Designing a minibinder against the omega subunit of bacterial RNA polymerase

The target is omega, a small subunit of bacterial DNA-directed RNA polymerase. Its site is mostly helical, with a hydrophobic stretch flanked by charged side chains.

Target sequence: MDIAVDQLINKVGSLYKLVVLASRRAIELGEGAAKLVDVAKDVKPFNVALKEILDGKITYKAMEKEDK

The starting design, an 89-residue minibinder: SSSAESNAALQELLEILGEAALAPERLKEIEDKEEVEELTDEVEEITDEFLEARREGDARRMREIIRQAKRLLARIQRELRRAEERRRQ

Backbone model:
Amino acid sequence: MDIAVDQLINKVGSLYKLVVLASRRAIELGEGAAKLVDVAKDVKPFNVALKEILDGKITYKAMEKEDK
Amino acid sequence: SSSAESNAALQELLEILGEAALAPERLKEIEDKEEVEELTDEVEEITDEFLEARREGDARRMREIIRQAKRLLARIQRELRRAEERRRQ
């Protein structure tokens, strides 16, 4: 299955930002955060995060608050 | 210049960079802040150069950048291990 990586890049604004955002979310998932999408149980947290971003389940609300 | 080949290379790059654990919270564990800045600058450059090579259909350059990313992943993982060892001493 090809992930729509071009759509992800366009949604976030750059490939670099996509990697950083997905990496932060993957750490949350590895620490026990609930998945926001329905994926197979053996999907790695980074790929779960990519799917969450693609489906619009991830918001920047918490990041904006903590950037200060 | 195959669309399928280009997409496969991009997904491979994402897998490599995803294993690098580029979250700011992990990178703060590295004591040498100049090293952190260098590593993150290299990641950003790799992502920009990869997209340029992909846009130009330069498969050889895309493969070279993937090799660069693999070396960078190894370096980042080593620096994270060094940071943990320092903390334990």

At the outset, the binder's first helix lays L10, L14 and L17 against target V5, L15, V19 and F46, and residues 23 to 26 against target S23, R24 and I27. Its second helix covers target L15 and Y16 with V43, E44, T47 and L51. Two salt bridges join binder E25 to target R24 and binder R54 to target D6.

All structures and binding changes here are computed, not measured. Each trial makes substitutions in the binder and is compared with the current lead, the best design up to that point.

Trial 1, E15Q + E37R + T47A, is predicted to improve binding over the starting design. Binder Q15 hydrogen bonds to target N47, where the glutamate had no steady partner. On the second helix, A47 keeps target L15 but lets go of Y16, and position 37 stays out of contact. Binder Q11 also engages target V5 and the I3 backbone, while binder L14 reaches target L50. The new amide pairing is a plausible contributor, but the credit cannot be divided. All three substitutions go forward in the current lead.

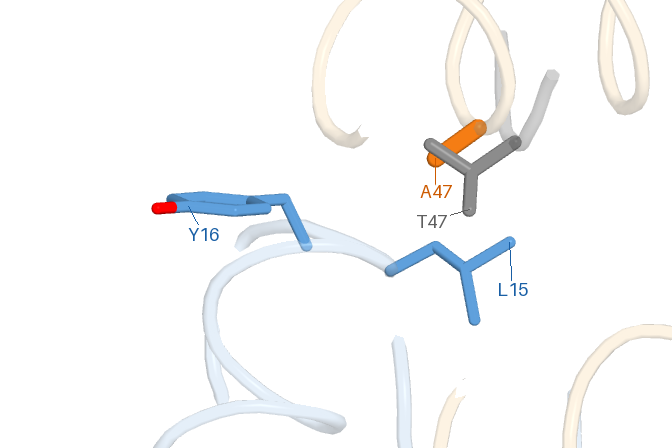
T47A beside target L15 and Y16, with the old side chain in gray, the new one in orange and target residues in blue. Only one of the repeated predictions is pictured each time, with dashes for its possible hydrogen bonds; the description keeps to bonds found in a majority of the models.

In trial 2, E25L + V43A, predicted affinity falls. Binder position 25 gives up its salt bridge to target R24, and the leucine finds no lasting contact. A43 still meets target Y16, though with less side chain to offer. Contacts shift along the first helix too, with binder R26 leaving target I27. Either substitution could be responsible, and neither is kept.

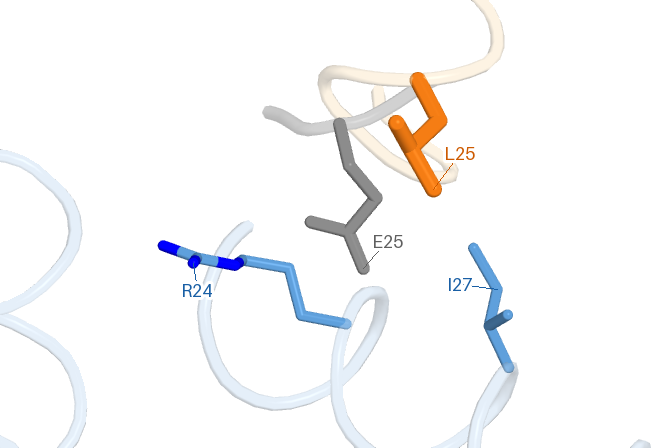
E25L with target R24 and I27.

Trial 3, Q15I + E25L, underperforms badly in silico. This time binder L25 does settle against target S23, R24 and I27, but again without the salt bridge. Binder I15 cannot hydrogen bond to target N47 and only grazes it and F46. Two polar pairings have been traded for hydrophobic surface, which apparently does not repay the loss.

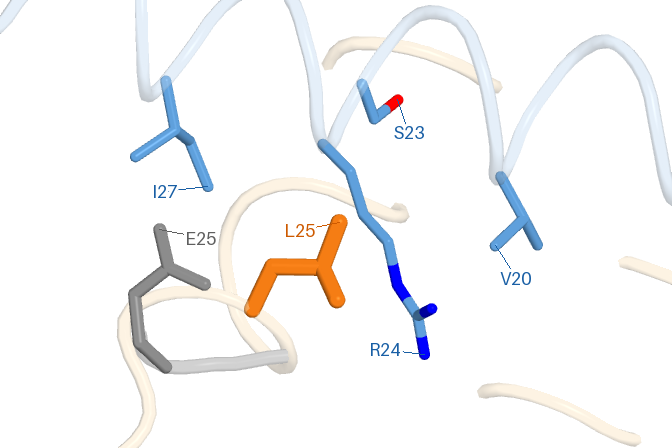
E25L with target V20, S23, R24 and I27, the old binder superimposed on the new pose.

Trial 4 makes L14I + P24I, and the predicted effect is positive. Binder I14 holds target V5, F46 and L50 as the leucine did and adds L15, so the branched side chain seems to suit this hydrophobic patch. Binder I24 loses the proline's contact with target R24. Nearby, binder L22 moves from target V19 to S23 and I27, and E25 also reaches I27. Removing the proline may let this end of the helix resettle, though neither substitution is tested alone. Both join the current lead.

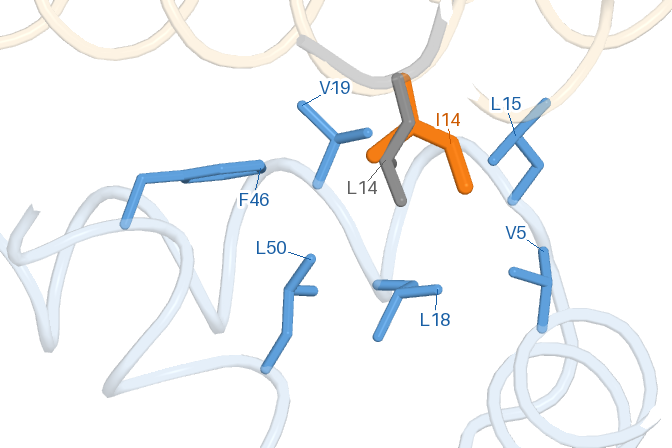
L14I among target V5, L15, L18, V19, F46 and L50.

A21L, in trial 5, is expected to hurt. The binder's alanine only brushes target V19 and S23, whereas leucine lies against Y16, V19 and V20. More contact is therefore no guarantee of a gain. Perhaps the leucine crowds target Y16, on which the binder's second helix already rests. The current lead keeps its alanine.

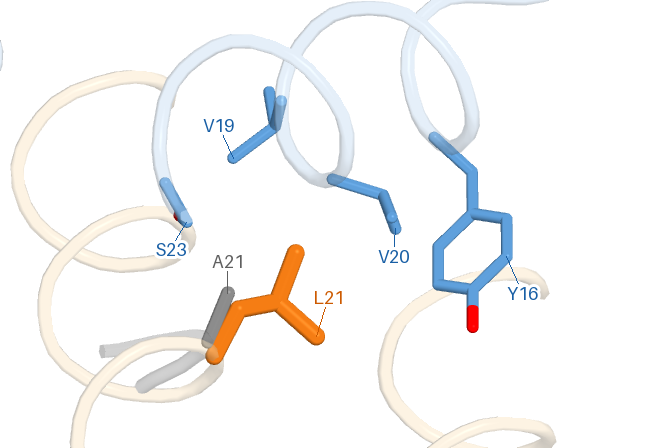
A21L facing target Y16, V19, V20 and S23.

With E44A in trial 6, predicted affinity drops sharply. Binder position 44 touches target Y16 both before and after, so the contacts do not explain the size of the fall. The glutamate's length or its charge may matter, and it stays.

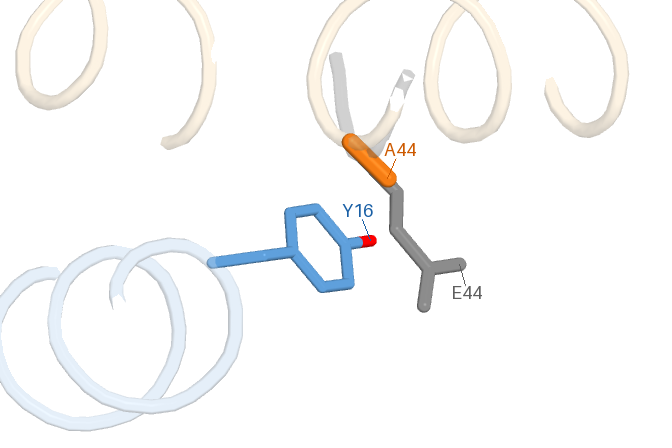
E44A next to target Y16.

Trial 7 takes E25L on its own, and it is predicted to impair binding. The binder's leucine keeps contact with target R24 and I27 and adds S23, but it cannot form the salt bridge. Even relief of a like-charge approach between binder K28 and target R24 does not compensate. This isolates position 25 and suggests that a carboxylate is worth more here than extra hydrophobic packing.

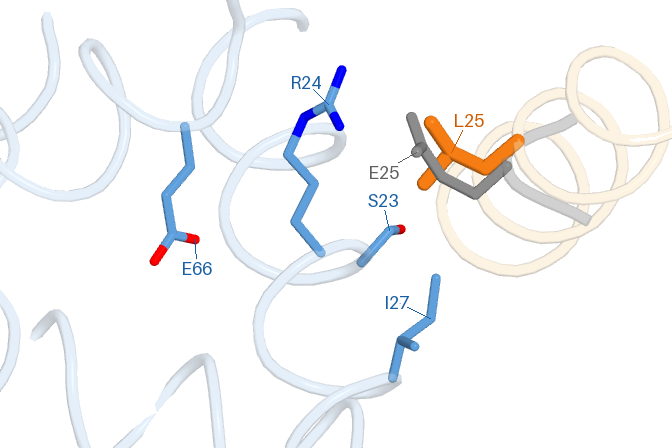
E25L with target S23, R24, I27 and E66.

L22Y, in trial 8, leaves predicted affinity about the same. The binder's tyrosine stays on target I27 but loses the leucine's contact with S23, while binder Q15 picks up target F46. The position seems to have room for a ring without profiting from it, and the current lead retains L22.

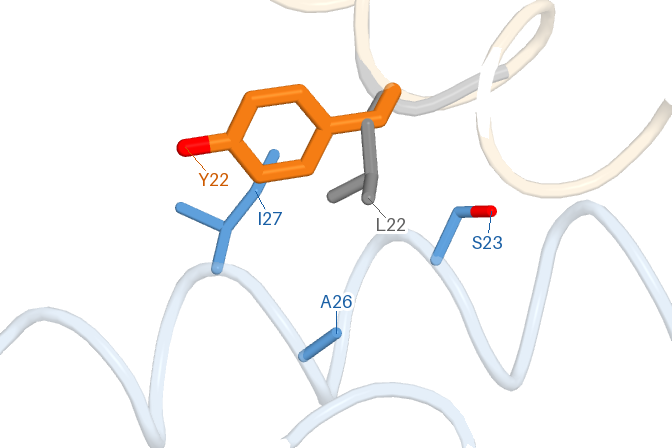
L22Y near target S23, A26 and I27.

For R37F in trial 9, the predicted effect is negative. Neither side chain at this position on the binder's second helix makes steady contact with the target, so the contacts offer no explanation. An effect on the binder's own surface or charge is possible. R37 remains.

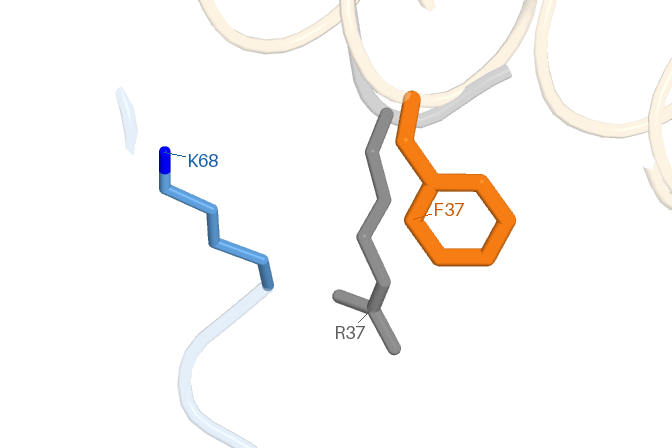
R37F and target K68.

Trial 10, R37W + R54H, is expected to hurt a great deal. Binder position 37 again takes an aromatic residue that finds no partner. At binder position 54, the salt bridge to target D6 dwindles to a glancing touch, as one might expect of histidine, which is shorter than arginine and mostly uncharged. The lost bridge is a likely cost, but the previous trial suggests that replacing R37 may share the blame.

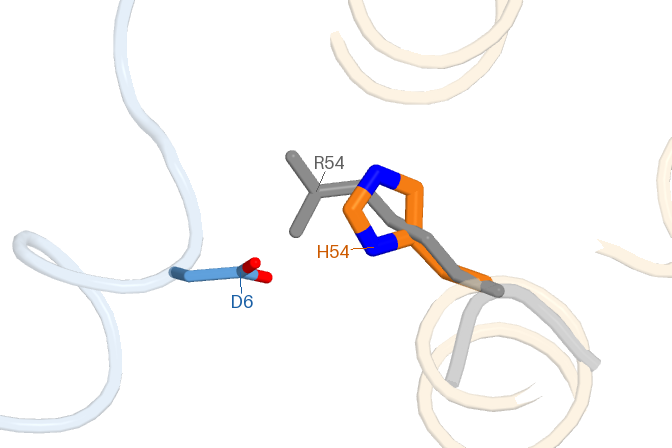
R54H opposite target D6, with the old binder overlaid on the new pose.

In trial 11, E25L + L51G, predicted affinity falls steeply. Binder L25 once more forfeits the salt bridge to target R24. Glycine at binder position 51 abandons target L15, although binder L10 now reaches that residue. Since E25L alone costs less on the same lead, the glycine probably adds the rest, by removing hydrophobic cover and perhaps loosening the second helix.

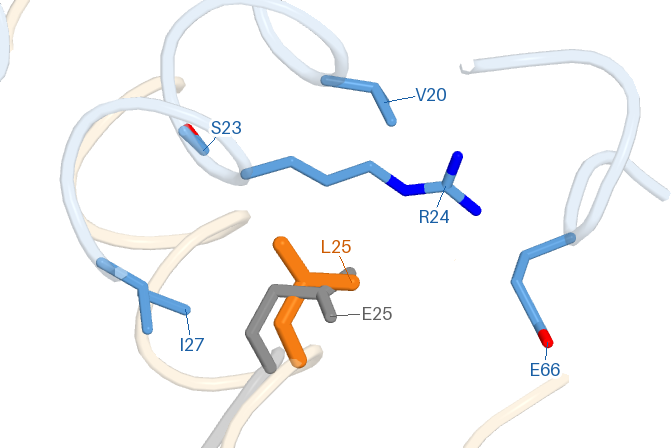
E25L alongside target V20, S23, R24, I27 and E66.

Trial 12, A21Q, outperforms the current lead in silico. Where the binder's alanine hardly reached the target, glutamine rests on V19, V20 and S23. Unlike the leucine of trial 5, it stays off target Y16. Its unbranched stem may fit along the valines while its polar tip suits the neighborhood of the serine, although no hydrogen bond is seen. Q21 is carried forward, and in this new lead binder D41 and E44 form salt bridges with target K68.

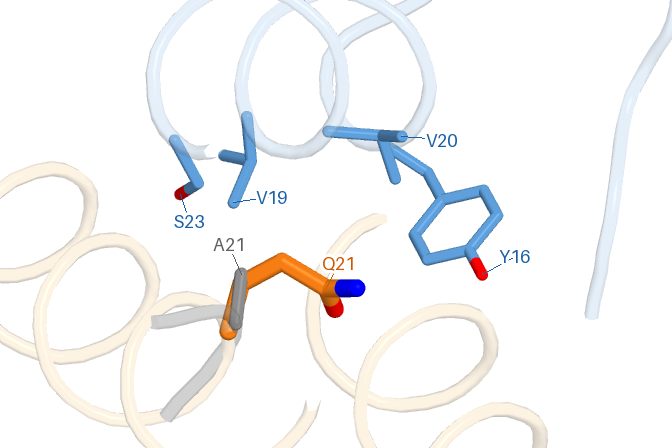
A21Q with target Y16, V19, V20 and S23.

L10W + E44Q, in trial 13, is predicted to impair binding severely. Binder W10 spreads from target V5 onto I9 and L15. Binder Q44 still touches target Y16, but the neutral amide loses the salt bridge to K68, and the bridge from binder D41 goes too. Taken with E44A, this points toward a need for the acid at position 44, though the bulky tryptophan could also be at fault.

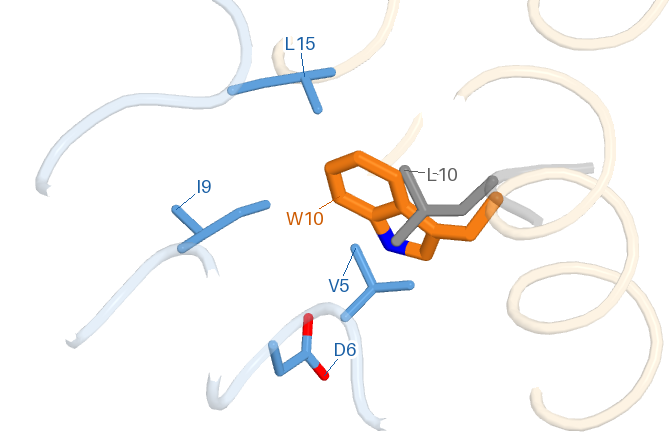
L10W against target V5, D6, I9 and L15.

Trial 14 reverses two charges with E25R + E44R, and it underperforms in silico. Binder R25 still lies on target R24 and I27, but now sets a positive charge beside another. Binder R44 keeps target Y16 and loses the bridge to K68, while binder I14 slips off target L18 and L50. Long side chains seem to preserve the local packing without replacing the charge pairing. Both glutamates stay.

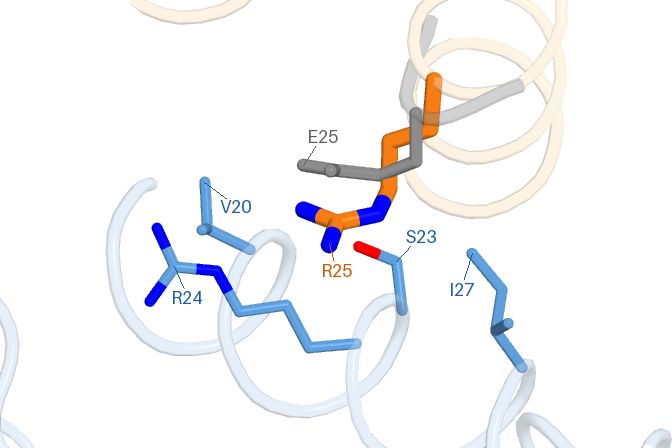
E25R with target V20, S23, R24 and I27.

The predicted effect of Q21W, in trial 15, is strongly negative. The binder's tryptophan keeps target V20 and S23 but exchanges V19 for Y16. On either side, binder I14 loses target L18 and binder E25 no longer lies as snugly on target R24. As with leucine, a hydrophobic side chain reaching toward target Y16 fares poorly, and the larger ring may be wedging the helix out of place.

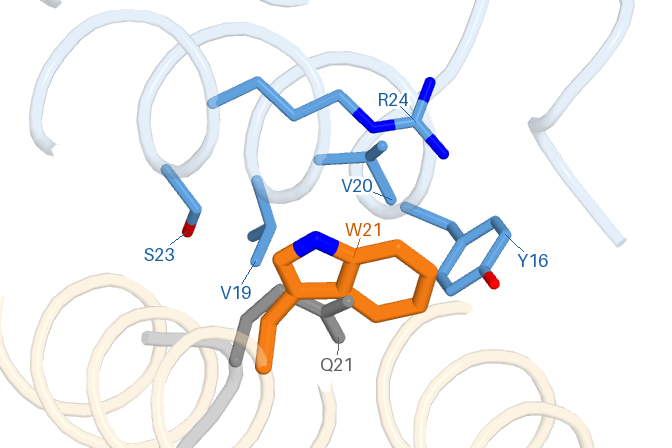
Q21W among target Y16, V19, V20, S23 and R24.

Trial 16, T40E, makes no appreciable difference to predicted binding. The binder's threonine skims target Y16 and K68, and the glutamate skims only Y16. An acid here might have paired with the lysine, but no such bridge forms, perhaps because binder D41 and E44 already serve it. T40 is retained.

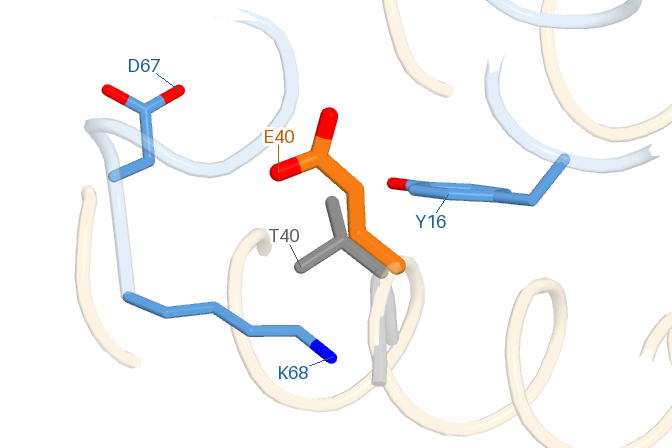
T40E near target Y16, D67 and K68.

Predicted affinity falls in trial 17, K28M + R54K. Methionine at binder position 28 removes the like-charge approach to target R24 but makes no steady contact itself. Binder K54 keeps a positive charge yet scarcely reaches target D6, and the bridges from binder D41 and E44 to target K68 also disappear. Arginine's reach may be what position 54 needs, although neither of its replacements is tested alone.

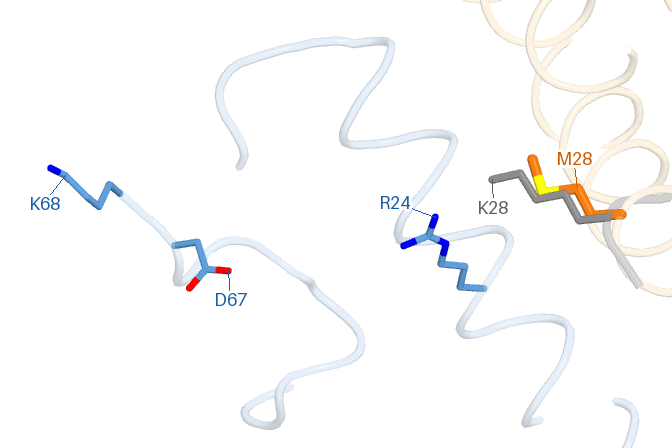
K28M with target R24, D67 and K68.

Trial 18, L10A + Q21T + E25Q, is expected to hurt. Binder A10 nearly loses target V5, the shorter T21 keeps target S23 but neither valine, and Q25 holds target I27 while giving up R24. A new hydrogen bond from binder N7 to the backbone of target D2 is evidently not enough. Each substitution thins an existing contact, so none can be singled out, and none is kept.

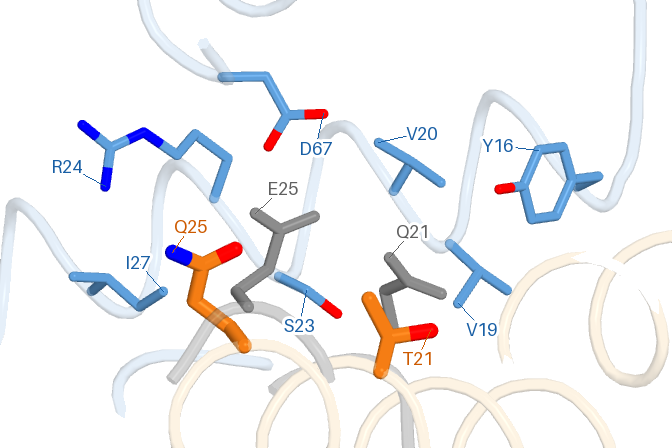
Q21T and E25Q with target Y16, V19, V20, S23, R24, I27 and D67.

The best design overall is the one from trial 12, carrying L14I + E15Q + A21Q + P24I + E37R + T47A. It is predicted to bind far better than the starting design, and its interface is modelled with confidence.

Final sequence: SSSAESNAALQELIQILGEAQLAIERLKEIEDKEEVRELTDEVEEIADEFLEARREGDARRMREIIRQAKRLLARIQRELRRAEERRRQ

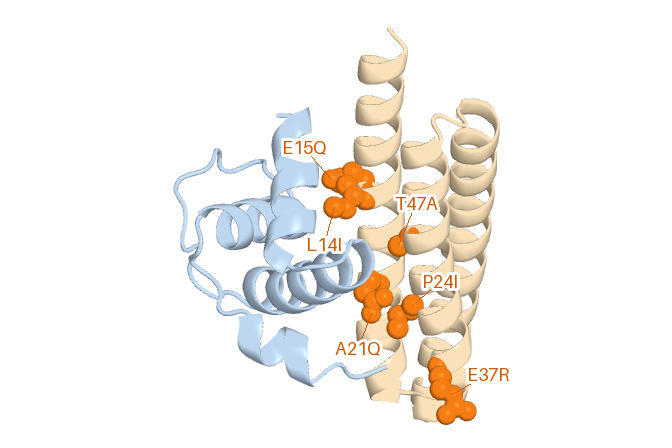
The whole final complex, with the target in pale blue, the binder in pale orange and the side chains that differ from the start as orange spheres.

For this target, the predictions favor an aliphatic center with matched charges around it. Binder L10, I14, L17, A47 and L51 cover the patch formed by target V5, L15, L18, V19, F46 and L50, while binder V43, E44 and A47 meet target Y16. Glutamine is favored at binder position 21, across target V19, V20 and S23, and the glutamine at 15 supplies a hydrogen bond to target N47. At the edges, the preferred binder residues are glutamate at 25 for target R24, glutamate at 44 for target Y16 and K68, and arginine at 54 for target D6. Binder positions 22 and 40 tolerate the substitutions tried, without gain.

The predictions argue against neutralizing or reversing those paired charges, placing leucine or tryptophan at binder position 21, stripping position 51 to glycine, or replacing R37 with an aromatic residue. Added hydrophobic contact is not favored here when it costs a salt bridge.